Researcher: The target is a nuclear transport factor 2 family protein from the Terrabacteria group.

Target sequence: MTAEEMRDCIRQAAQACREKDAIAFSRLFLPDAEVVLSNGACLVGRAEIARVTAAYFERCGEIAIAIHHIVVEGNSAVVEWSWQEGTLTENAIAIDFRSGAIAAWREYRR

Starting minibinder: NFLSPFFSSFEDYVEFLKNFLDKYADEFSDEELYNVMRRHAAEAESEEEREEYARLYAEAMREKAAQ

The two are predicted to dock like this:
């Protein structure tokens, strides 16, 4: 993937979250992709990612996301974004890409 | 279950899971759905919970196959 394709994928991830579209979010991932959430939970595969994301979206308030930085190197990126659903959190997300989609997504929340 | 903070009870979560599978099972491969059910089996707090998850998975797979 080009750097701009990776940036576009990250913007699509943010938009899927704003729209609370767990299926659109999960489609950005490889079938064997892994997500590590800030609490240490590990999700494997698109269906698991969709299930957890859908459960969260069903229960959360309105989501606002501000992307501050996307740093791309090789087939990896680090995203810094603010997430607001009442409470504001600051997040860093380490992302690895493979075969045109997300292979790994590791969240770090402050 | 790491989703426990979002649900008031096991029964509340089962209702969510049933609706999710009813709505979205066709979006995923059988292997992807099997991985979801393995996660539930590993995280179940009792044999009764495990059996209920197995019933939901079996129902979803039957409905998917009927299409």
């Amino acid at each position: 993937m080009t750097a701009e394709e990776m940036r576009d994928c990250i913007r699509q991830a943010a938009q899927a979250c704003r729209e609370k579209d767990a299926i659109a979010f999960s489609r950005l991932f490889l079938p064997d992709a892994e997500v590590v959430l800030s609490n240490g939970a590990c999700l494997v595969g698109r269906a698991e990612i969709a299930r957890v994301t859908a459960a969260y979206f069903e229960r959360c308030g309105e989501i606002a996301i501000a992307i501050h930085h996307i740093v791309v190197e090789g087939n990896s990126a680090v995203v810094e974004w603010s997430w607001q659903e009442g409470t504001l959190t600051e997040n860093a997300i380490a992302i690895d890409f493979r075969s045109g989609a997300i292979a790994a997504w590791r969240e770090y929340r402050r | 279950n790491f989703l426990s903070p979002f649900f008031s009870s096991f029964e509340d979560y089962v209702e969510f899971l049933k609706n999710f599978l009813d709505k979205y099972a066709d979006e995923f491969s059988d292997e992807e759905l099997y991985n979801v059910m393995r996660r539930h089996a590993a995280e179940a707090e009792s044999e009764e919970e495990r059996e209920e998850y197995a019933r939901l998975y079996a129902e979803a797979m039957r409905e998917k196959a009927a299409q």

Modeller: All the structures and binding outcomes here are computed, and none is measured.

Researcher: Which way does F2P/K23R move binding relative to the starting design?

Modeller: Downward, in the prediction. Binder F2, in the first helix, lies against target A41, L43 and V52, whereas proline reaches only A41. The salt bridge from binder D12 to target R59 also goes. Binder position 23 has no steady contact either way. Lost nonpolar packing may explain the decline, but the mutations aren't separated. The starting design remains the current lead.

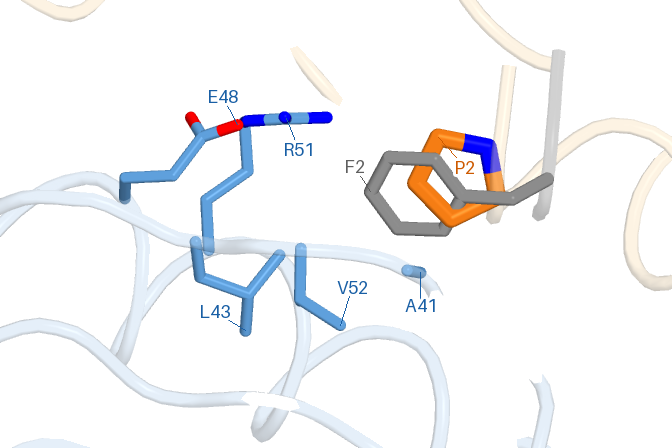
F2P near target A41, L43 and V52, with the old side chain gray, the new one orange and target residues blue. In every panel, a dashed line is a polar contact in that particular model; the text follows the consensus of the predictions, so the two can differ.

Researcher: Is P5Q/N35L/V36D likely to harm binding?

Modeller: No, it is predicted to help, and becomes the current lead. In the binder's third helix, L35 packs against target V44, which asparagine did not. D36 keeps valine's contacts with target A47 and E48 and adds a salt bridge to R51, though it sits near E48's like charge. Binder Q5 makes no steady contact.

Elsewhere, binder E32 and R39 gain packing on target R46 and V44 respectively, and binder E43 approaches target E48. Binder F2 leaves target A41 and L43, and the D12 salt bridge goes. The new packing and charge pairing plausibly outweigh the costs, though no single mutation can take the credit.

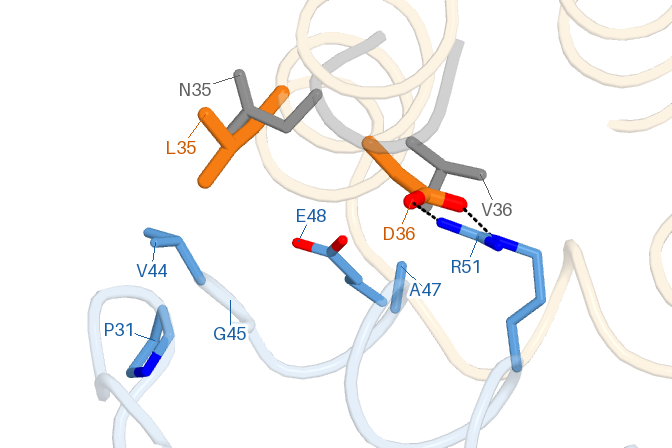
V36D and N35L near target V44, A47, E48 and R51.

Researcher: How does Y13F/F20Y/Y24F compare with the current lead?

Modeller: It is predicted to do far worse, with no reliable bound structure. All three positions lie in the binder's second helix. In the lead, Y13 hydrogen-bonds to target R51, F20 rests on target A50, R51 and A54, and Y24 touches target I23. The mutant removes a hydrogen-bonding hydroxyl at 13 and adds one to a packed ring at 20, and either could be costly.

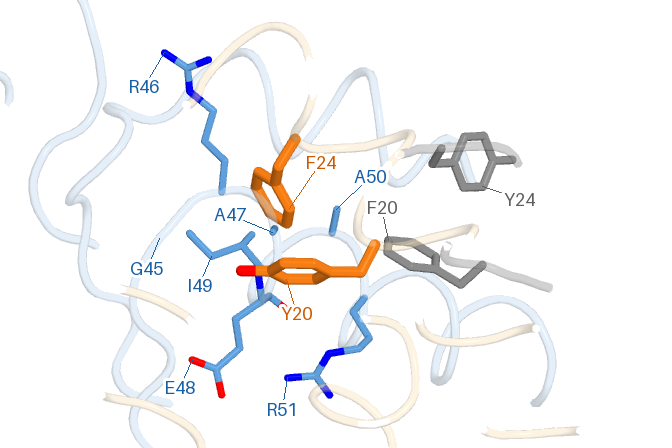
F20Y and Y24F laid onto the lead's pose, near target A47, A50 and R51.

Researcher: Does S8K improve on the current lead?

Modeller: No, predicted binding is on a par. This binder loop position has no steady target contact as serine or lysine, so the added charge apparently finds no partner. The lead keeps serine.

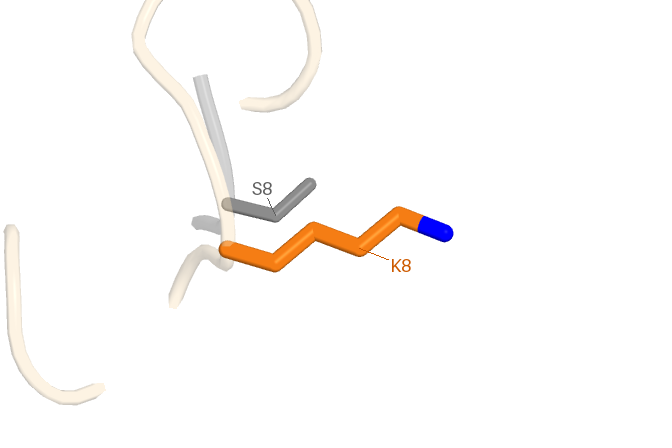
S8K, with no target residue close enough to draw.

Researcher: Is F16L/F20D/F28V an improvement?

Modeller: No, a large predicted regression, and the model cannot place the binder confidently. In the lead, binder F16 covers target A54, A55 and E58, with F20 alongside. Binder F28, in the loop after the second helix, covers target I23, R46, A47 and A50. Small alanines leave room for broad rings to lie against a helix, so shrinking two rings and replacing the third with a charge probably strips away much of that fit.

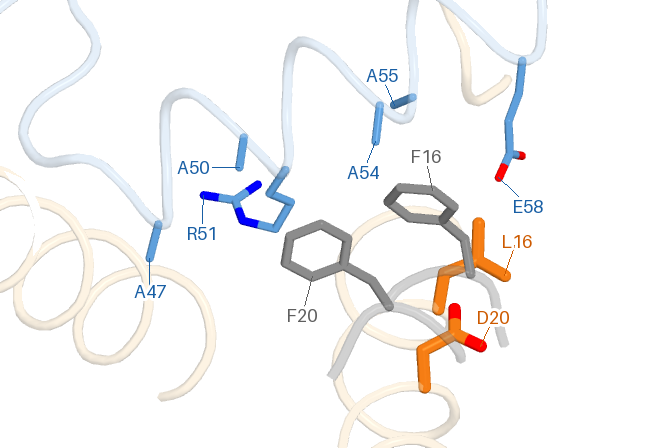
F20D and F16L laid onto the lead's pose, near target A50, R51, A54 and A55.

Researcher: Consider Y24F/E27F/D36E. Does it raise, lower or preserve binding?

Modeller: It lowers predicted binding, so the lead stands. Binder positions 24 and 27 still touch target I23, but F27 cannot form glutamate's salt bridge to target R27. Binder E36 keeps aspartate's contacts, while binder E32 loses its packing on target R46. The missing salt bridge is a reasonable suspect, though it isn't isolated.

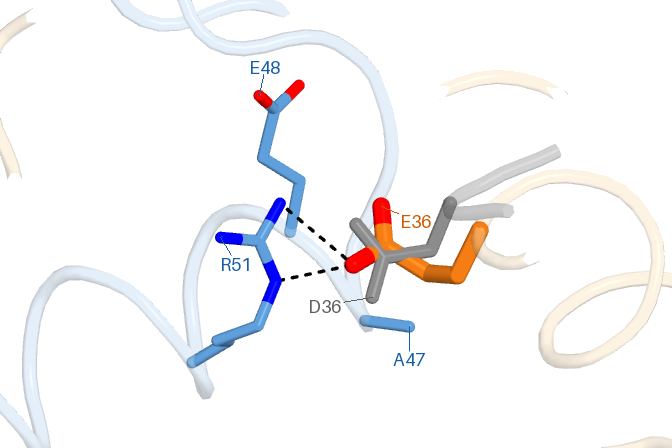
D36E near target A47, E48 and R51.

Researcher: In which direction does F2L/L3F shift binding?

Modeller: Neither, by the prediction, and it isn't kept. Binder L2 touches target V52 as phenylalanine did, while position 3 loses its V52 contact on becoming phenylalanine. That suggests this end of the binder contributes little through its exact packing.

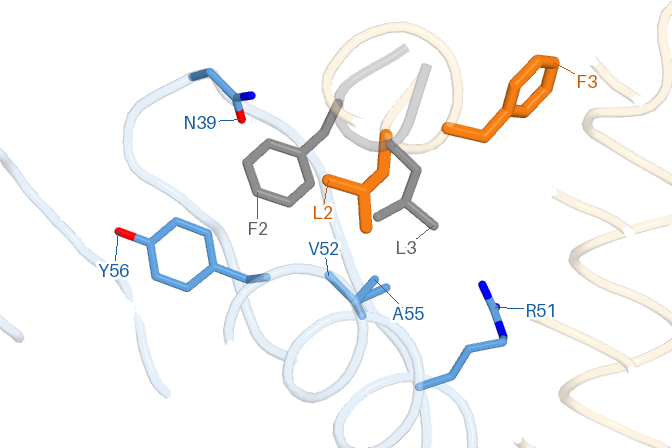
F2L and L3F near target V52, A55 and Y56.

Researcher: Is E31D likely to be harmful?

Modeller: Yes, the model expects great harm and finds no convincing complex. Binder E31, in the third helix, has no steady target contact, so contacts don't explain this. Aspartate generally suits helices less well than glutamate, but a local structural effect is only a guess.

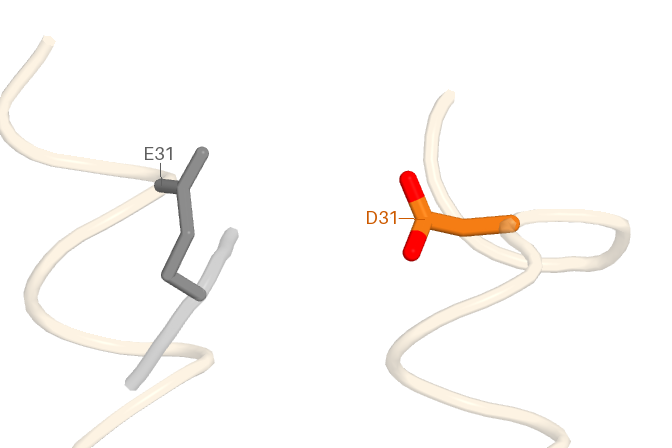
E31D laid onto the lead's pose, with no target residue close enough to draw.

Researcher: How does F20L/E27N/E32Q fare against the current lead?

Modeller: It is predicted to fall far short, with the binder's placement uncertain. Leucine offers less flat surface than the F20 ring. The amides also remove the charges that pair binder E27 with target R27, and binder E32, which also touches target P31, with target R46. Any of these losses could matter.

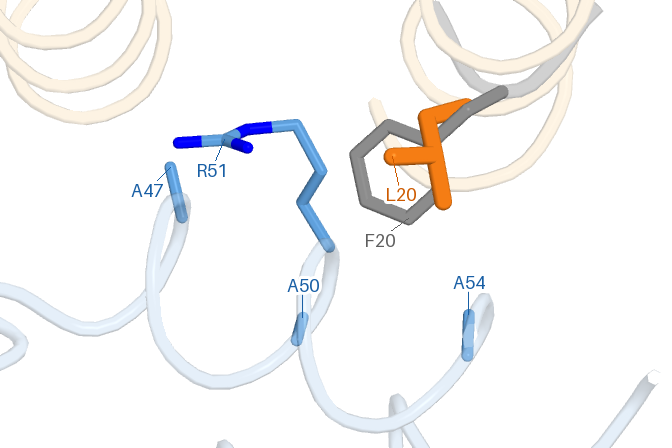
F20L laid onto the lead's pose, near target A50, R51 and A54.

Researcher: Does F20S alone bind better than the current lead?

Modeller: No, predicted binding declines sharply. Serine keeps no steady contact where the ring met target A50, R51 and A54, and the binder shifts position. This isolates binder F20 as important, probably as a nonpolar anchor. That fits the poor results of mutants carrying tyrosine, aspartate or leucine there.

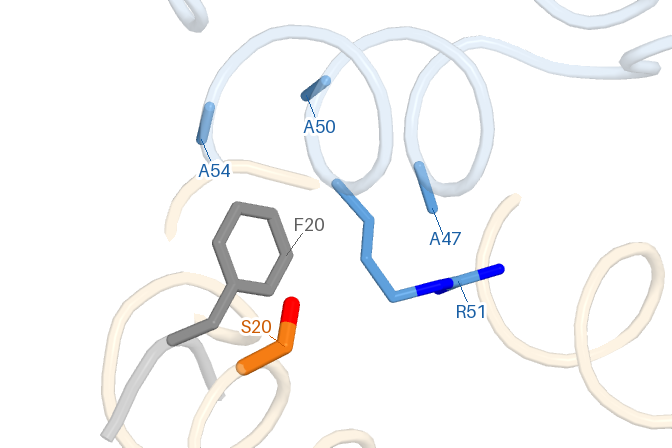
F20S near target A50, R51 and A54.

Researcher: Does H40T/S46T represent an improvement?

Modeller: Yes, a predicted improvement, and it becomes the current lead. In the binder's third helix, H40 packed against target R51, while T40 hydrogen-bonds to it. Binder D36 now packs on R51 too. Binder loop position 46 has no steady contact before or after. A small hydroxyl-bearing side chain may let the arginine settle better, although S46T could contribute indirectly.

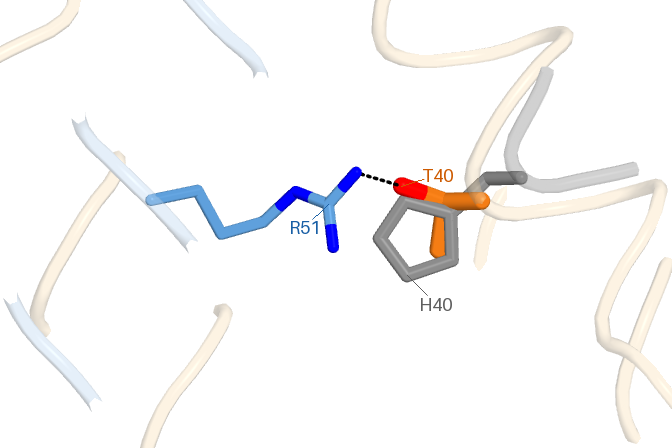
H40T beside target R51.

Researcher: Does V14A/E31D raise, lower or preserve binding?

Modeller: It greatly lowers predicted binding and leaves no trustworthy pose. Neither binder V14, in the second helix, nor E31 touches the target steadily in the lead. E31D gave a similar result alone, so it is the likelier cause.

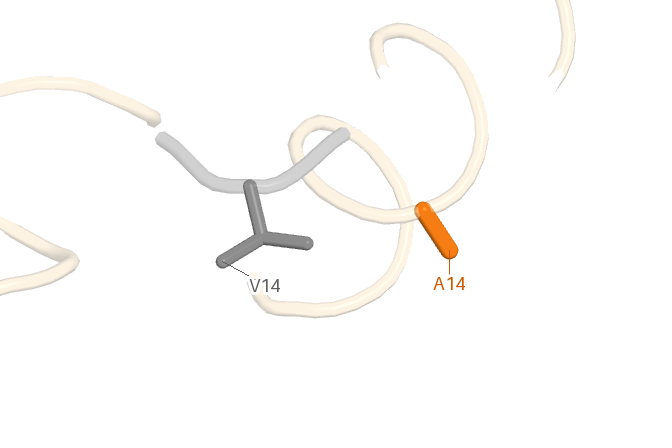
V14A laid onto the lead's pose, with no target residue close enough to draw.

Researcher: Which way does binding go with S4K?

Modeller: There is no clear predicted change. Position 4, in the binder's first helix, makes no steady target contact with either side chain. As at position 8, lysine seems to add nothing, and serine stays.

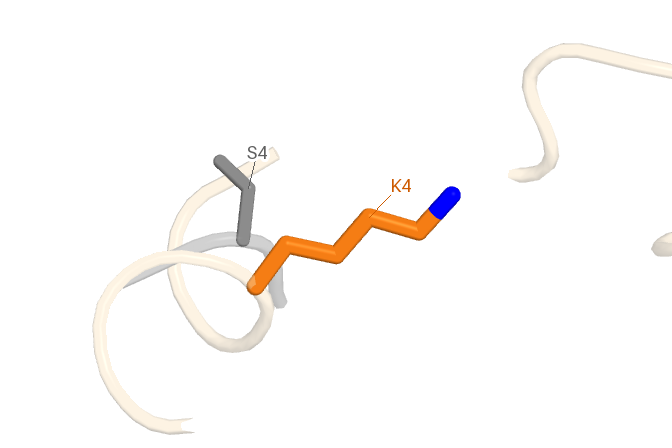
S4K, with no target residue close enough to draw.

Researcher: Would E32Q/T40W hurt binding?

Modeller: Yes, severely, according to the model, which settles on no dependable arrangement. Glutamine gives up the charge behind binder E32's salt bridge to target R46. Tryptophan replaces the hydroxyl of binder T40 with a bulky ring that may crowd target R51. Their shares of the loss are unknown.

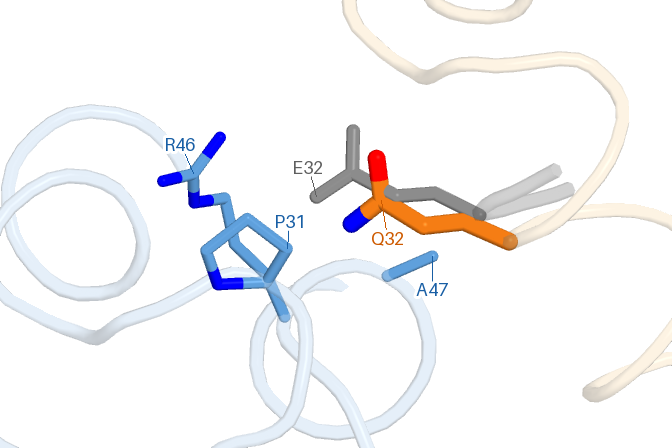
E32Q near target P31, R46 and A47.

Researcher: How does V14A by itself compare with the current lead?

Modeller: It probably matches it in predicted binding, and isn't adopted. Neither side chain makes steady target contact. This strengthens the inference that E31D caused the drop when the two were combined.

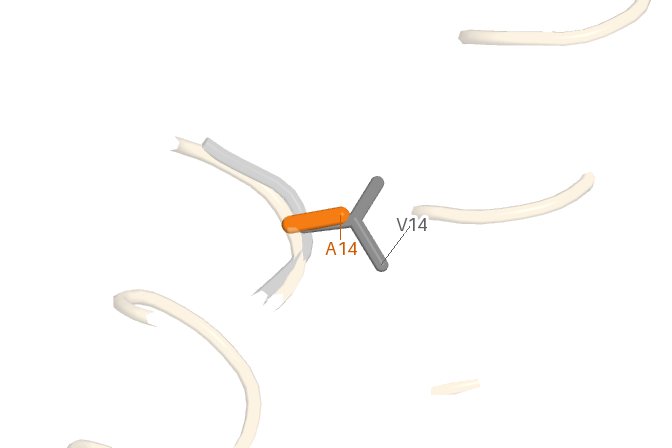
V14A, with no target residue close enough to draw.

Researcher: Does F2V improve binding over the current lead?

Modeller: Yes, predicted binding improves, making this the current lead. Binder F2 packed on target V52, whereas valine only grazes target R51, V52 and A55. Meanwhile binder F6 gains packing on target A55. Valine may help its neighbour seat itself, but smaller isn't automatically better, since the proline mutant declined and the leucine mutant held level, each with a second mutation.

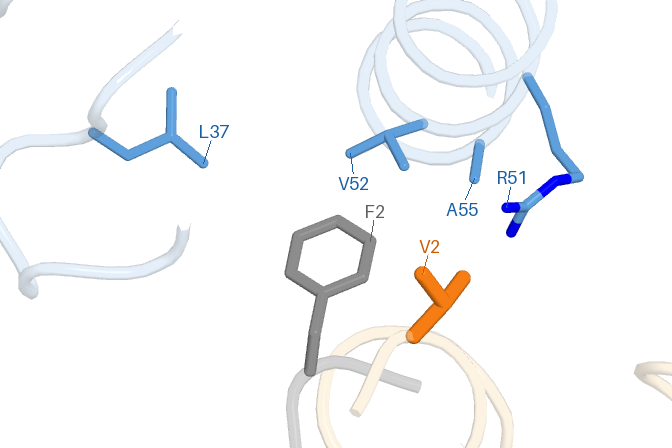
F2V near target R51, V52 and A55.

Researcher: Is Y24E an improvement?

Modeller: No, it is a large predicted setback, with no credible docking. Binder Y24 lies against target I23 in the lead. A negative charge probably sits badly beside that nonpolar side chain, and the nearby target D21 might repel it.

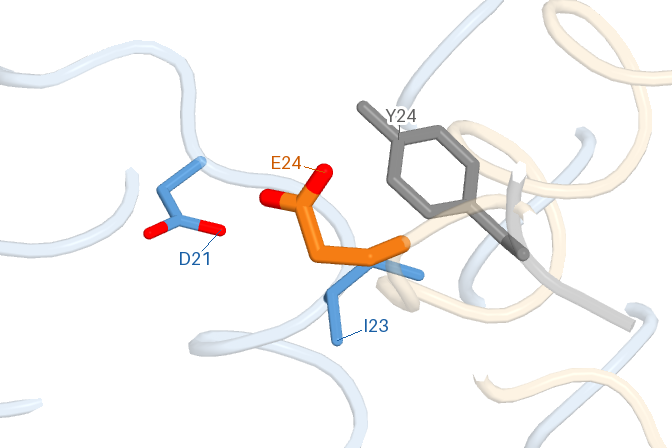
Y24E laid onto the lead's pose, near target D21 and I23.

Researcher: And does Y24N raise, lower or preserve binding?

Modeller: It preserves predicted binding, so the lead keeps tyrosine. Asparagine still touches target I23, and binder D36 gains a hydrogen bond to the backbone of target E48. The ring therefore seems dispensable, which points to charge as glutamate's problem.

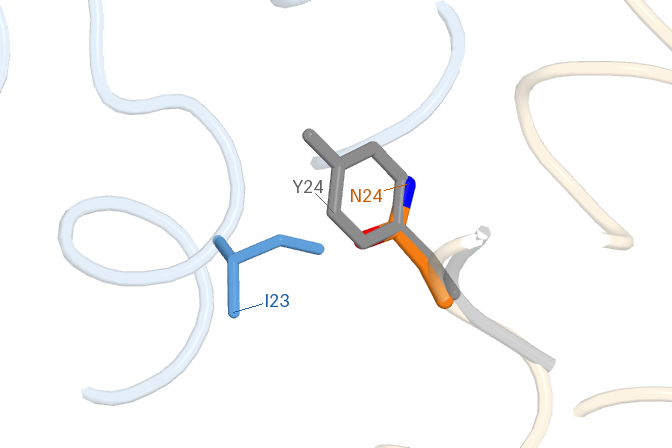
Y24N beside target I23.

Researcher: In which direction does F6L/Y13V/E32R take binding?

Modeller: Steeply downward in the prediction, with no well-defined complex. In the lead, binder F6 packs on target A55, Y56 and R59 and makes a backbone hydrogen bond to R59. Leucine would offer less surface there. Valine cannot reproduce binder Y13's hydrogen bond to target R51, and binder R32 would put a positive charge where glutamate paired with target R46. All three are plausible causes.

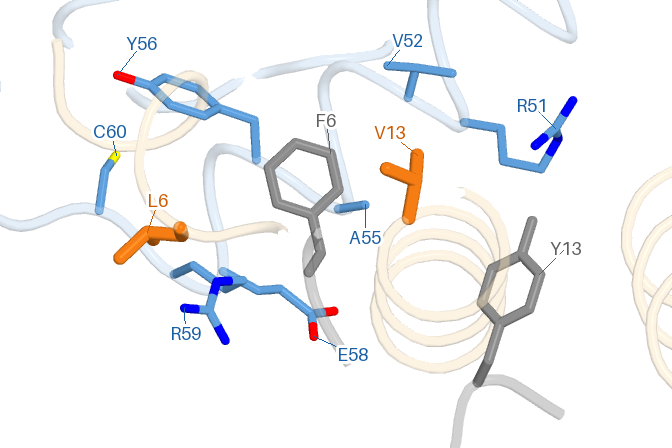
F6L and Y13V laid onto the lead's pose, near target R51, A55, Y56 and R59.

Researcher: Which design is best overall?

Modeller: The one carrying F2V/P5Q/N35L/V36D/H40T/S46T. It is predicted to bind far better than the start, with a confidently modelled interface.

Its sequence: NVLSQFFSSFEDYVEFLKNFLDKYADEFSDEELYLDMRRTAAEAETEEEREEYARLYAEAMREKAAQ

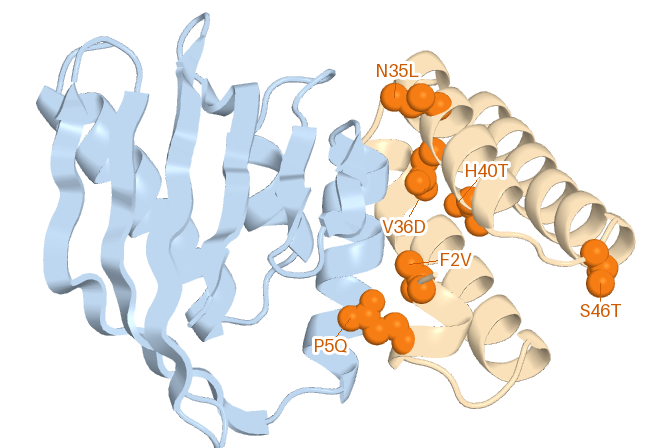
The final complex, with the target pale blue, the binder pale orange and the side chains that differ from the start as orange spheres.

Researcher: What does this target want from a binder?

Modeller: The predictions favor broad nonpolar rings along the target helix from R46 to R59, supplied by binder F6, F7, F16, F20 and F28. The evidence is firmest for F20, the only one of these mutated alone. Binder L35 adds nonpolar packing on target V44, and valine is favored over phenylalanine at binder position 2.

They also favor polar partners for the target's arginines. Target R51 takes a salt bridge from binder D36 and hydrogen bonds from binder Y13, T40 and Y57. Binder E27 and E32 pair with target R27 and R46, respectively. Binder R39 pairs with target E48 and hydrogen-bonds to the backbone of target C42.

On the binder, the predictions argue against serine at 20, glutamate at 24, where neutral asparagine is tolerated, and aspartate at 31, despite its lack of target contact. Combined mutants also caution against shrinking the other rings, removing the negative charge at 27 or 32, losing the hydroxyl at 13, or adding bulk at 40. Lysine at 4 or 8 brings no predicted benefit.